The target is guanine deaminase from Pseudomonadota.

Target sequence: MKIYNNQVIERLLSVMEDHIIPLTQQGIKLGNKIFGAAILKKADLSLVIAETNNEIENPLWHGEIHTLKKFYELPKNLRLPPEDCIFFSTHEPCSLCLSAITWAGYDNFYYFFRYEETQDEFGIPHDLNILAEVFQCKNGEYVARNKYWNSYYLLDLISQCESPLKEHFLAKVATLREIYAALSAIYQHNKKDNDIPLS

Starting binder sequence: QKGLSSEEREKAEKAMVEMMEDLLDIITEFRKRSKKQSGSSPDPDDPPSDRPSRRRRRTQAELREILKAARKLKKALKKQ

Backbone model:
């Protein structure tokens, strides 16, 4: 249990760095946002698919939705049942994506940045605003453990790791934070030219 | 540079954004070279390799500090 959780943490941080970030680097040049997602196999933590948002083409194609779309475009023999998969989002899923993950039958998701960071560090306040205004879900406090899935905040899992592995993960987190801060600064500059309704 | 005109400030901000894009591309290229030098990839489609070399880690750390400085300068340019 501890060993598997440590492997999941290591693997998700690597997927962010090696697969999601390169896609996002290209997307922000076009005016797309910084959000991405991935689907992995539970059994061996191999990557099934990773994507970045494509809100320029369709404002509903958030990182999570775009990833789910591409997953179902895979040949059927490459698609696993959702109960055999890990769902990962770089940023805590908004109300649209929480619903999509639920309807798609995933029993889990992991995320790296919380709603507060998306709002305060990345300047995109819509997740909290929509949850509060449309759903009366105060402070982004949806039910994290429910009959459909359990959600996992990666930094909470890292905080429970033992030394020296904890410090190893925290160093990776620090590097990822700097990369996303730079991606966000580029997006904030480029969004002047995009047509995304809630940019 | 508190004495910059609005036009000069916009030009400097654009230059900082372009520099950040270039730095991110360089970091990505170092990661690709790290995978080539190790003879393996760190993901499950390619078995995980050992840690990046000490030289690559130091260079990535230096690039990260430059990115941080560029962000701080860009943020300062937006302030009046």
């Amino acid at each position: 249990m501890k060993i598997y959780n440590n492997q999941v943490i290591e693997r998700l941080l690597s997927v962010m760095e090696d697969h999601i970030i390169p896609l996002t680097q290209q997307g922000i040049k076009l005016g797309n946002k910084i959000f991405g997602a991935a689907i992995l196999k539970k059994a061996d933590l191999s990557l099934v698919i990773a994507e970045t948002n494509n809100e320029i083409e369709n404002p509903l194609w958030h990182g999570e939705i775009h990833t789910l779309k591409k997953f179902y475009e895979l040949p059927k023999n490459l698609r696993l049942p959702p109960e055999d998969c890990i769902f990962f989002s770089t940023h805590e899923p908004c109300s649209l994506c929480l619903s999509a993950i639920t309807w798609a039958g995933y029993d889990n998701f992991y995320y790296f940045f919380r709603y507060e960071e998306t709002q305060d560090e990345f300047g995109i306040p819509h997740d909290l605003n929509i949850l509060a205004e449309v759903f009366q879900c105060k402070n982004g406090e949806y039910v994290a453990r429910n009959k459909y899935w359990n959600s996992y905040y990666l930094l909470d899992l890292i905080s429970q790791c033992e030394s020296p592995l904890k410090e190893h993960f925290l160093a990776k987190v620090a590097t990822l934070r700097e990369i996303y801060a730079a991606l966000s600064a580029i997006y904030q500059h480029n969004k002047k030219d995009n047509d995304i309704p809630l940019s | 540079q508190k004495g910059l005109s609005s036009e000069e400030r916009e030009k400097a901000e654009k230059a900082m954004v372009e520099m950040m894009e270039d730095l991110l591309d360089i970091i990505t290229e170092f990661r690709k070279r790290s995978k080539k030098q190790s003879g393996s990839s760190p993901d499950p489609d390619d078995p995980p390799s050992d840690r990046p070399s000490r030289r690559r880690r130091r260079t990535q750390a230096e690039l990260r500090e430059i990115l941080k400085a560029a962000r701080k300068l860009k943020k300062a340019l937006k302030k009046q």

Every structure and every effect on binding described here comes from computation, not from experiment.

What happens when the starting binder receives E21->M/D25->S/D43->T/K68->E? Predicted binding is weaker. The changes remove two acids from helix 1 and one from the loop, and reverse a charge in helix 2. Neither design can be placed reliably on the target, so contacts offer no explanation.

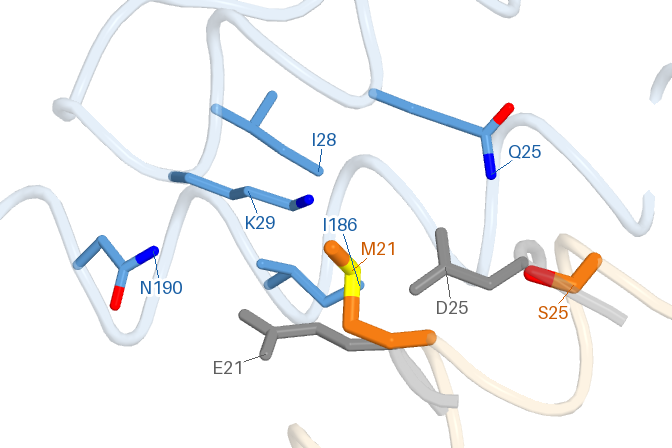
E21->M/D25->S near target Q25, K29 and I186, with old side chains gray, new ones orange and target residues blue. Throughout, dashed lines are the polar contacts of just the one model drawn; a bond that most other predictions lack is treated as absent in the text.

How does the starting binder respond to E21->R/D43->E? This candidate is expected to be a weaker binder. It reverses a helix 1 charge and lengthens a loop acid, but its placement is just as uncertain, leaving the cause open.

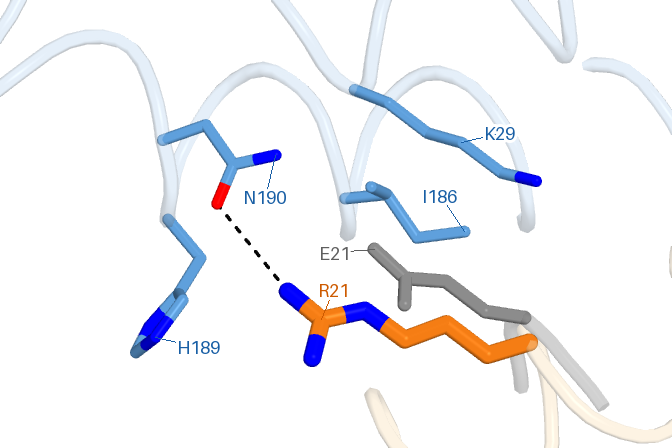
E21->R near target K29, I186 and H189.

What about L24->H/D43->Q/D45->M/K68->H? Predicted affinity is lower. Helix 1 trades a hydrophobic leucine for a more polar ring, while the loop and helix 2 lose charges. Again no dependable binding geometry emerges, and the starting design remains the template, the best so far.

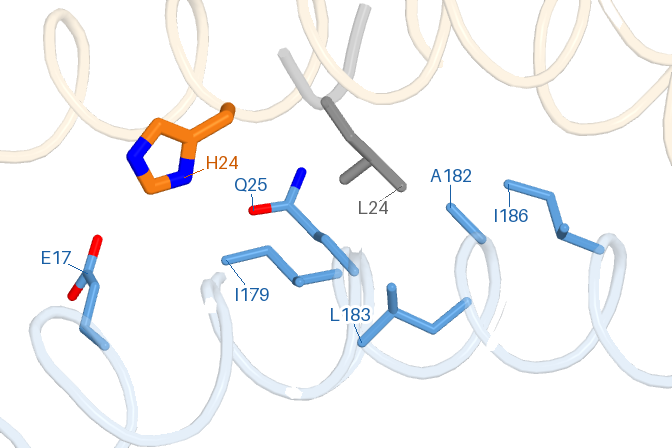
L24->H near target Q25, A182 and L183.

What does K14->R/V17->I/I26->R/T28->I do in helix 1? It is predicted to improve binding, and this candidate becomes the template. A defined interface now appears. Binder I17 rests against target I186 and H189, and binder I28 against target P22 and Q25. Binder R14 only grazes target H189, and binder R26 has no lasting partner. The two isoleucines plausibly help by burying more nonpolar surface than valine and threonine could, though no change is tested alone.

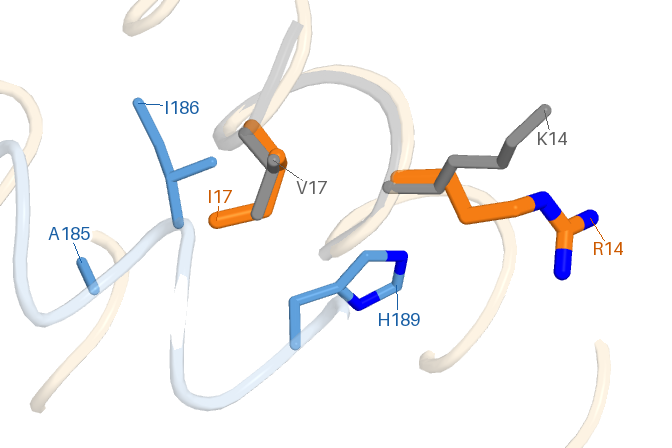
V17->I and K14->R near target A185, I186 and H189.

How does L67->V fare in helix 2? It is predicted to weaken binding. Binder L67 lies against target T175, whereas the valine candidate has no reliable placement. Valine is shorter and less favorable in a helix, and either property could matter.

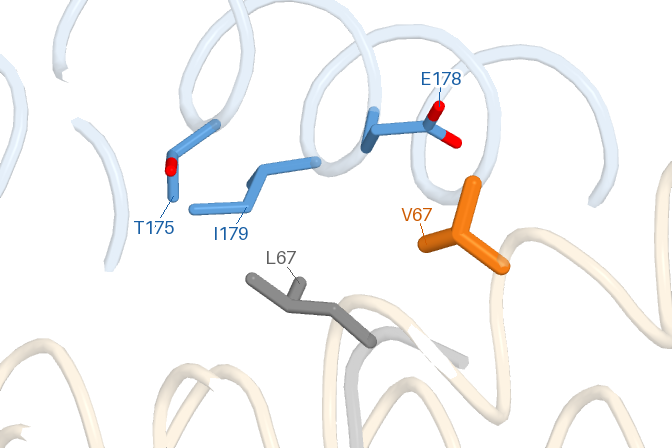
L67->V laid onto the template's pose, near target T175, E178 and I179.

What follows from E13->D/I17->V/M20->R/E21->M? Predicted binding is much weaker, and the binder's position becomes uncertain. In the template, binder I17, M20 and E21 all meet target I186, with M20 also reaching target A182, while binder E13 brushes target H189 and K192. Shrinking the isoleucine and putting a charged arginine against this nonpolar patch are likely costs.

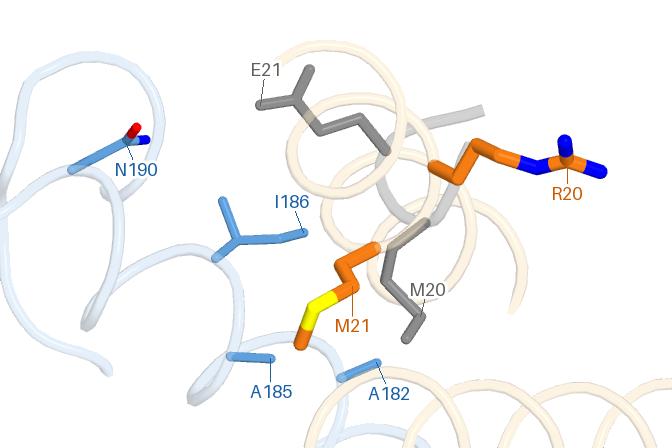
E21->M and M20->R laid onto the template's pose, near target A182, A185 and I186.

How does I28->F/L67->Q compare with the template? Predicted affinity is far lower, with no settled pose. Binder I28 sits against target P22 and Q25, and binder L67 against target T175. A bulky ring may fit the first site poorly, and a polar amide may be a poor replacement for leucine at the second.

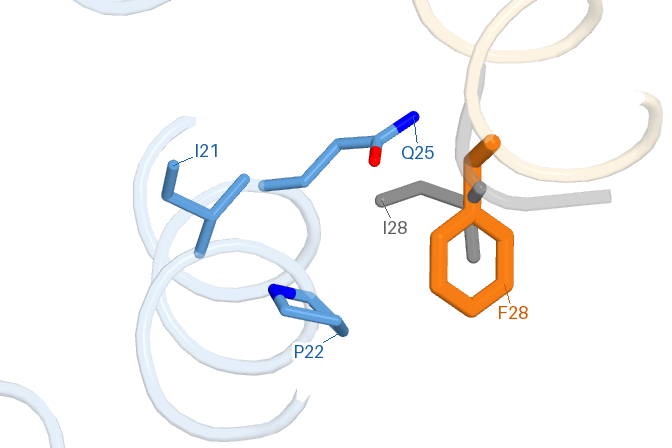
I28->F near target I21, P22 and Q25.

What is the effect of L24->P alone? The candidate is expected to be a much weaker binder. Binder L24 nestles among target Q25, A182 and L183, and with proline no dependable interface remains. Proline lacks leucine's reach and cannot donate a backbone hydrogen bond, so it probably disturbs both the packing and helix 1 itself.

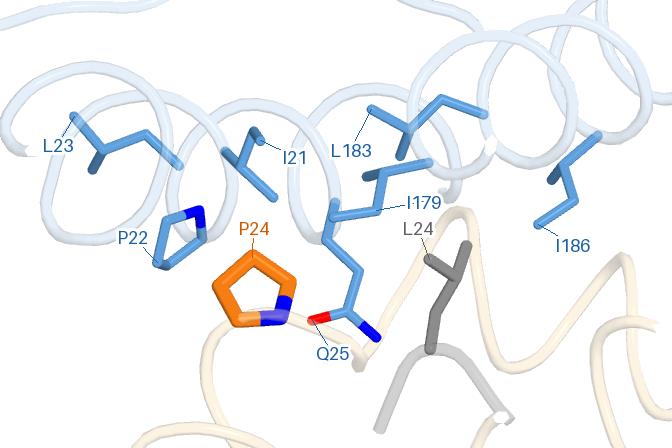
L24->P laid onto the template's pose, near target Q25, I179, L183 and I186.

Where does M20->A/K35->L/L67->V/K74->W lead? Predicted binding is weaker. Binder A20 still touches target I186 but loses methionine's contact with target A182. Binder L35 skims target D18, where lysine had no regular partner, and binder position 67 moves from target T175 to E178. Binder W74 keeps lysine's contact with target A181 and adds A182. The smaller side chains at 20 and 67 may be the cost, particularly since L67->V is unfavorable alone.

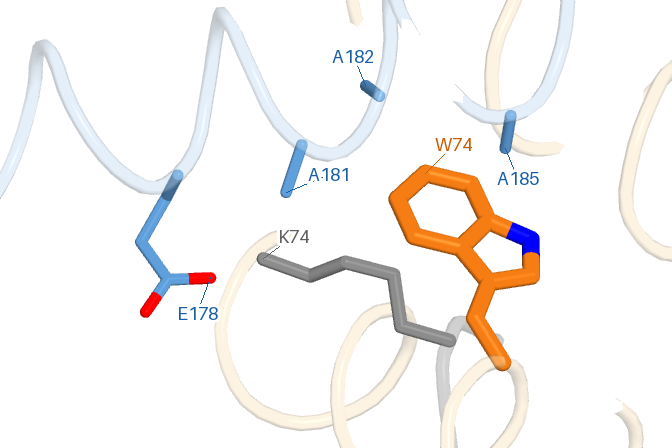
K74->W near target E178, A181, A182 and A185.

And K74->W by itself? Predicted affinity is higher, making this the new template. Binder K74 lay against target A181, while the tryptophan covers target A185, a small nonpolar residue that may suit a broad ring. The pose also shifts. Binder E21 gains a backbone hydrogen bond to target Q25, binder R64 meets target T175, and binder L67 moves from target T175 to A182. Binder M20 loses target A182, and binder R71 loses its salt bridge with target E178. The result suggests that the other changes held back the previous candidate.

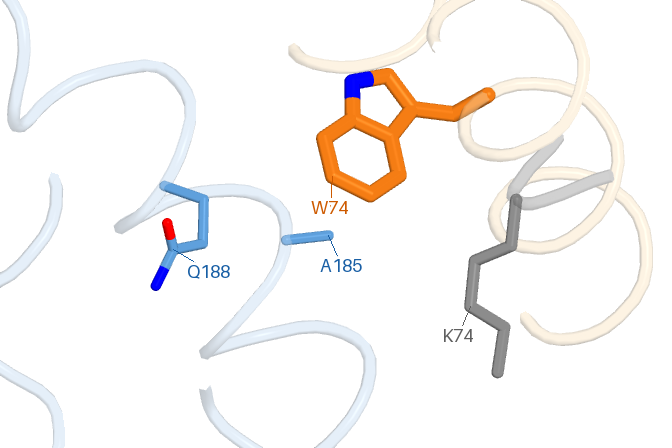
K74->W near target A185 and Q188, with the old binder laid onto the new pose.

What comes of E13->D/L67->I? The pair is predicted to impair binding severely, and the pose becomes unreliable. In the template, binder E13 forms a salt bridge with target K192, and binder L67 contacts target A182. Aspartate has less reach than glutamate, and isoleucine branches next to the backbone, as valine does. Similar chemistry may not be enough when shape differs.

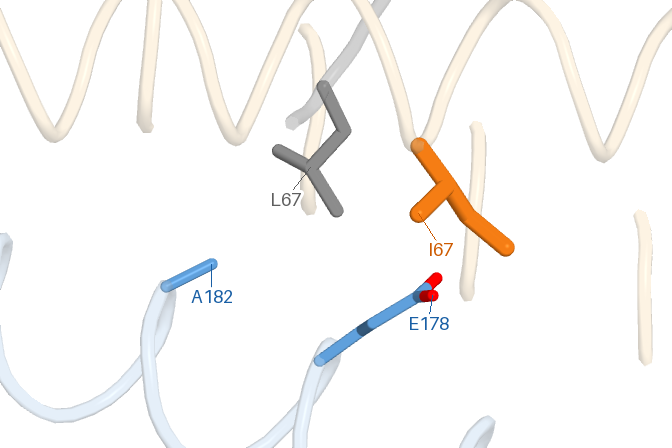
L67->I laid onto the template's pose, near target E178 and A182.

Does the charge reversal K11->E matter? Predicted binding is essentially unchanged, and the template stays. Neither side chain at this helix 1 position engages the target consistently, which probably explains the tolerance. Elsewhere, binder K68 picks up a contact with target E178, without evident benefit.

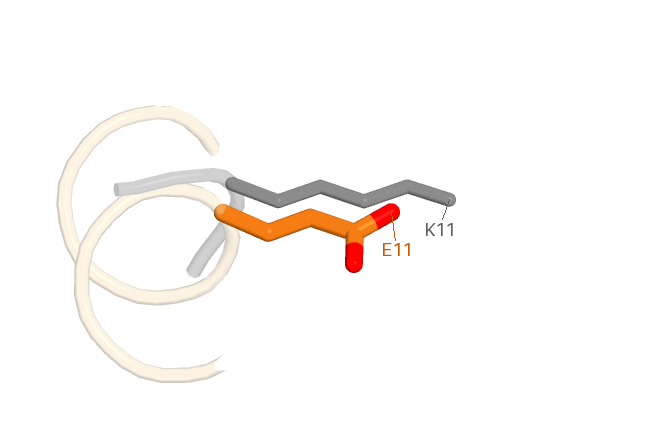
K11->E, with no target residue close enough to draw.

What does E21->V/Q60->L bring? Predicted binding is stronger, and both changes enter the template. Binder V21 keeps glutamate's contact with target I186 and the backbone hydrogen bond to target Q25. Position 60, in helix 2, has no persistent partner before or after. Elsewhere, binder I17 gains target A185, binder M20 regains target A182, and binder R64 forms a salt bridge with target E17. A small nonpolar residue may sit more comfortably beside target I186, but an indirect effect of binder L60 cannot be excluded.

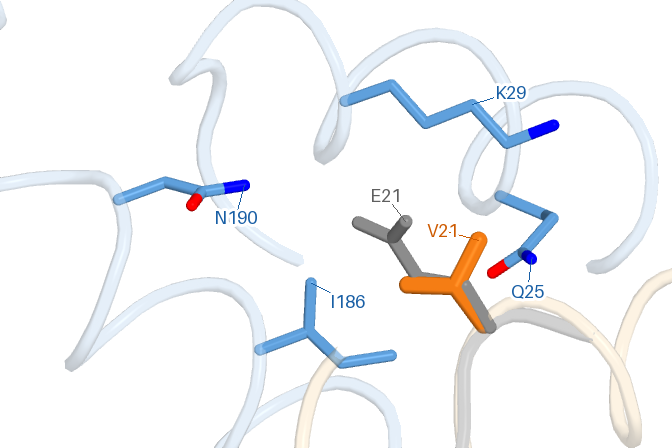
E21->V near target Q25, K29 and I186.

How does the template take V21->D/D25->W/R31->Q/R71->D? Predicted affinity falls sharply. Binder D25 had a hydrogen bond to target Q25 and a salt bridge with target K29, whereas tryptophan only brushes target Q25 and Q26. Binder D21 takes over those polar links but gives up target I186. Binder Q31 hydrogen-bonds to target E17 in place of arginine's salt bridge. Binder R71, which in this template pairs with target E178 and leans on A181, becomes an acid that hardly reaches A181. Lost charge pairing and lost packing probably both contribute.

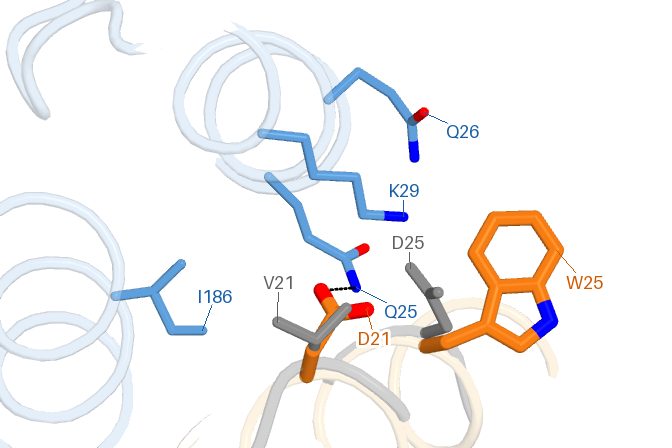
V21->D and D25->W near target Q25, Q26, K29 and I186.

What happens with I17->L/D25->Y? This is expected to be a far weaker binder, and it cannot be positioned with confidence. Binder I17 fits against target A185, I186 and H189, where leucine's different branching may not serve. Tyrosine also removes the charge through which binder D25 pairs with target K29. Either loss could be responsible.

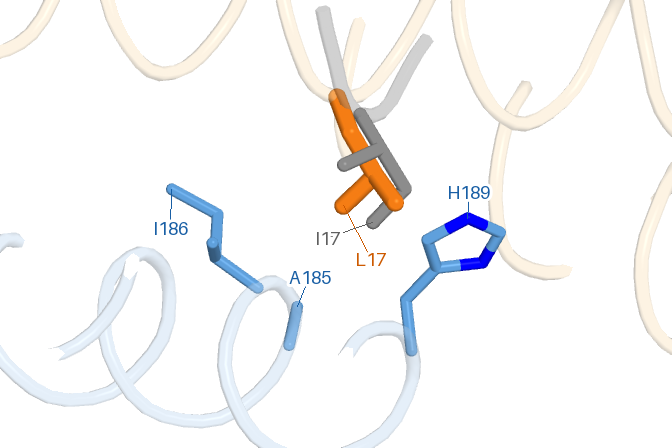
I17->L near target A185, I186 and H189.

How about K35->L/Q80->F? Predicted binding weakens greatly, and no clear pose survives. Binder K35 now lies against target D18, so leucine removes a positive charge beside an acid. Binder Q80, at the chain's end, has no regular partner. These contacts do not readily explain so large a drop.

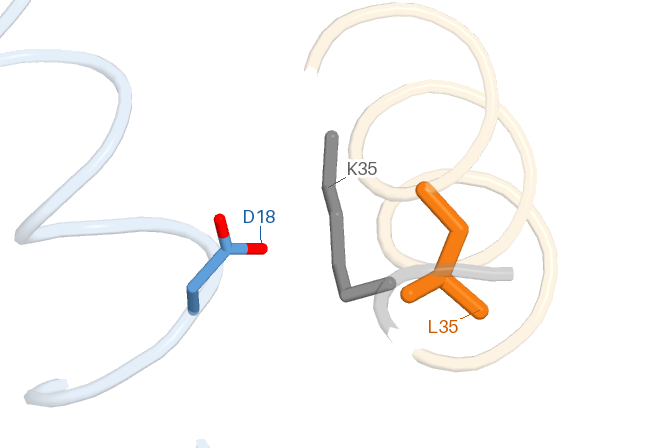
K35->L near target D18.

What does K2->E/S40->A do? Predicted affinity stays about the same, and the template is retained. Both positions lie in loops and form no lasting contact with the target before or after, consistent with their tolerance.

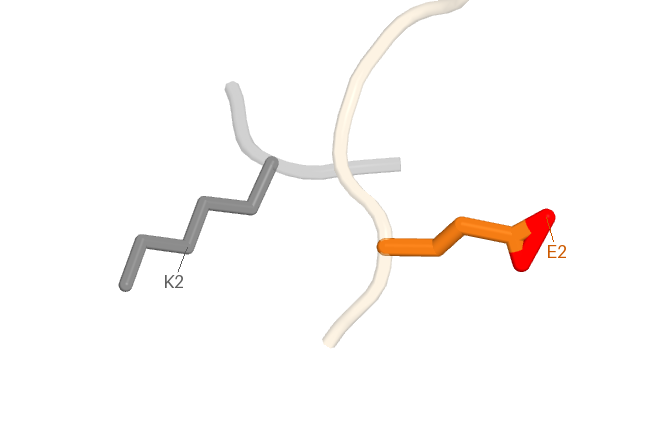
K2->E, with the old binder laid onto the new pose and no target residue close enough to draw.

What results from E13->L/R14->E/L24->K/R31->K? The combination is predicted to impair binding heavily, leaving the placement uncertain. Binder E13 and R14 only skim target H189, but binder L24 sits among target Q25, A182 and L183, where a charged lysine is probably costly to bury. Binder R31 forms a salt bridge with target E17, and lysine keeps the charge without arginine's broad hydrogen-bonding group.

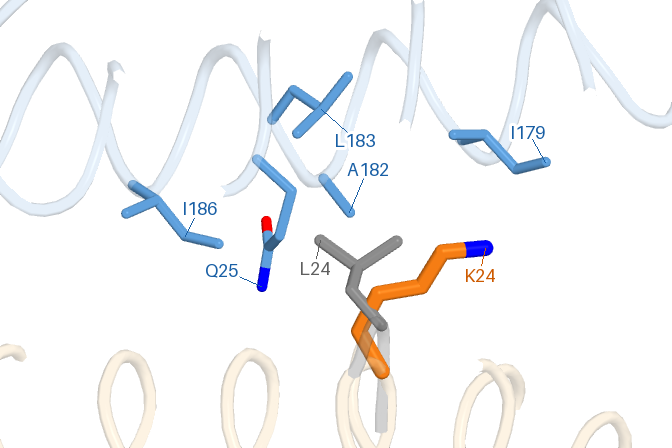
L24->K laid onto the template's pose, near target Q25, A182 and L183.

The best design overall carries K14->R/V17->I/E21->V/I26->R/T28->I/Q60->L/K74->W. Its predicted binding is far stronger than the starting design's, and its interface is modelled with confidence.

Final binder sequence: QKGLSSEEREKAERAMIEMMVDLLDRIIEFRKRSKKQSGSSPDPDDPPSDRPSRRRRRTLAELREILKAARKLWKALKKQ

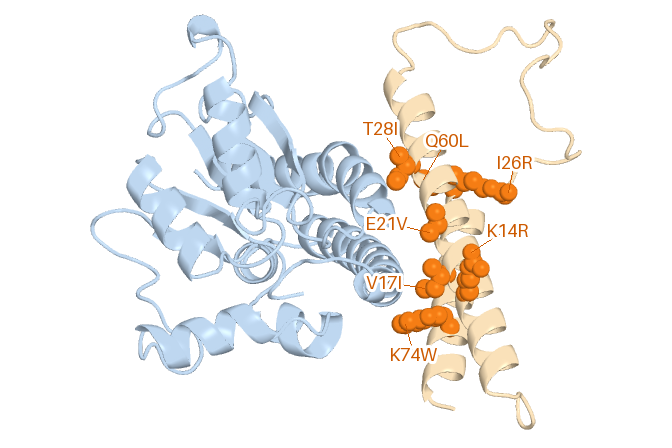
The final complex, with the target pale blue, the binder pale orange and side chains that differ from the start as orange spheres.

The predictions favor a binder whose two helices present a nonpolar core to the target's helices. Binder I17, M20, V21 and L24 cover the patch formed by target A182, L183, A185, I186 and H189, while binder I28 meets target I21, P22 and Q25. From helix 2, binder L67 contacts target A182 and binder W74 covers target A185. Single changes support leucine at 24 and 67 and tryptophan at 74; the other preferences are inferred from contacts and combined changes.

Around that core, the predictions favor complementary charges: binder D25 facing target K29, R31 and R64 facing target E17, K35 beside target D18, and K68 and R71 beside target E178. They disfavor proline at 24, shorter or differently branched side chains at 17 and 67, charges within the core, aromatic replacements for D25 and removal of the bordering salt bridges. Binder positions 2, 11 and 40, which make no lasting contact with the target, appear to allow more freedom.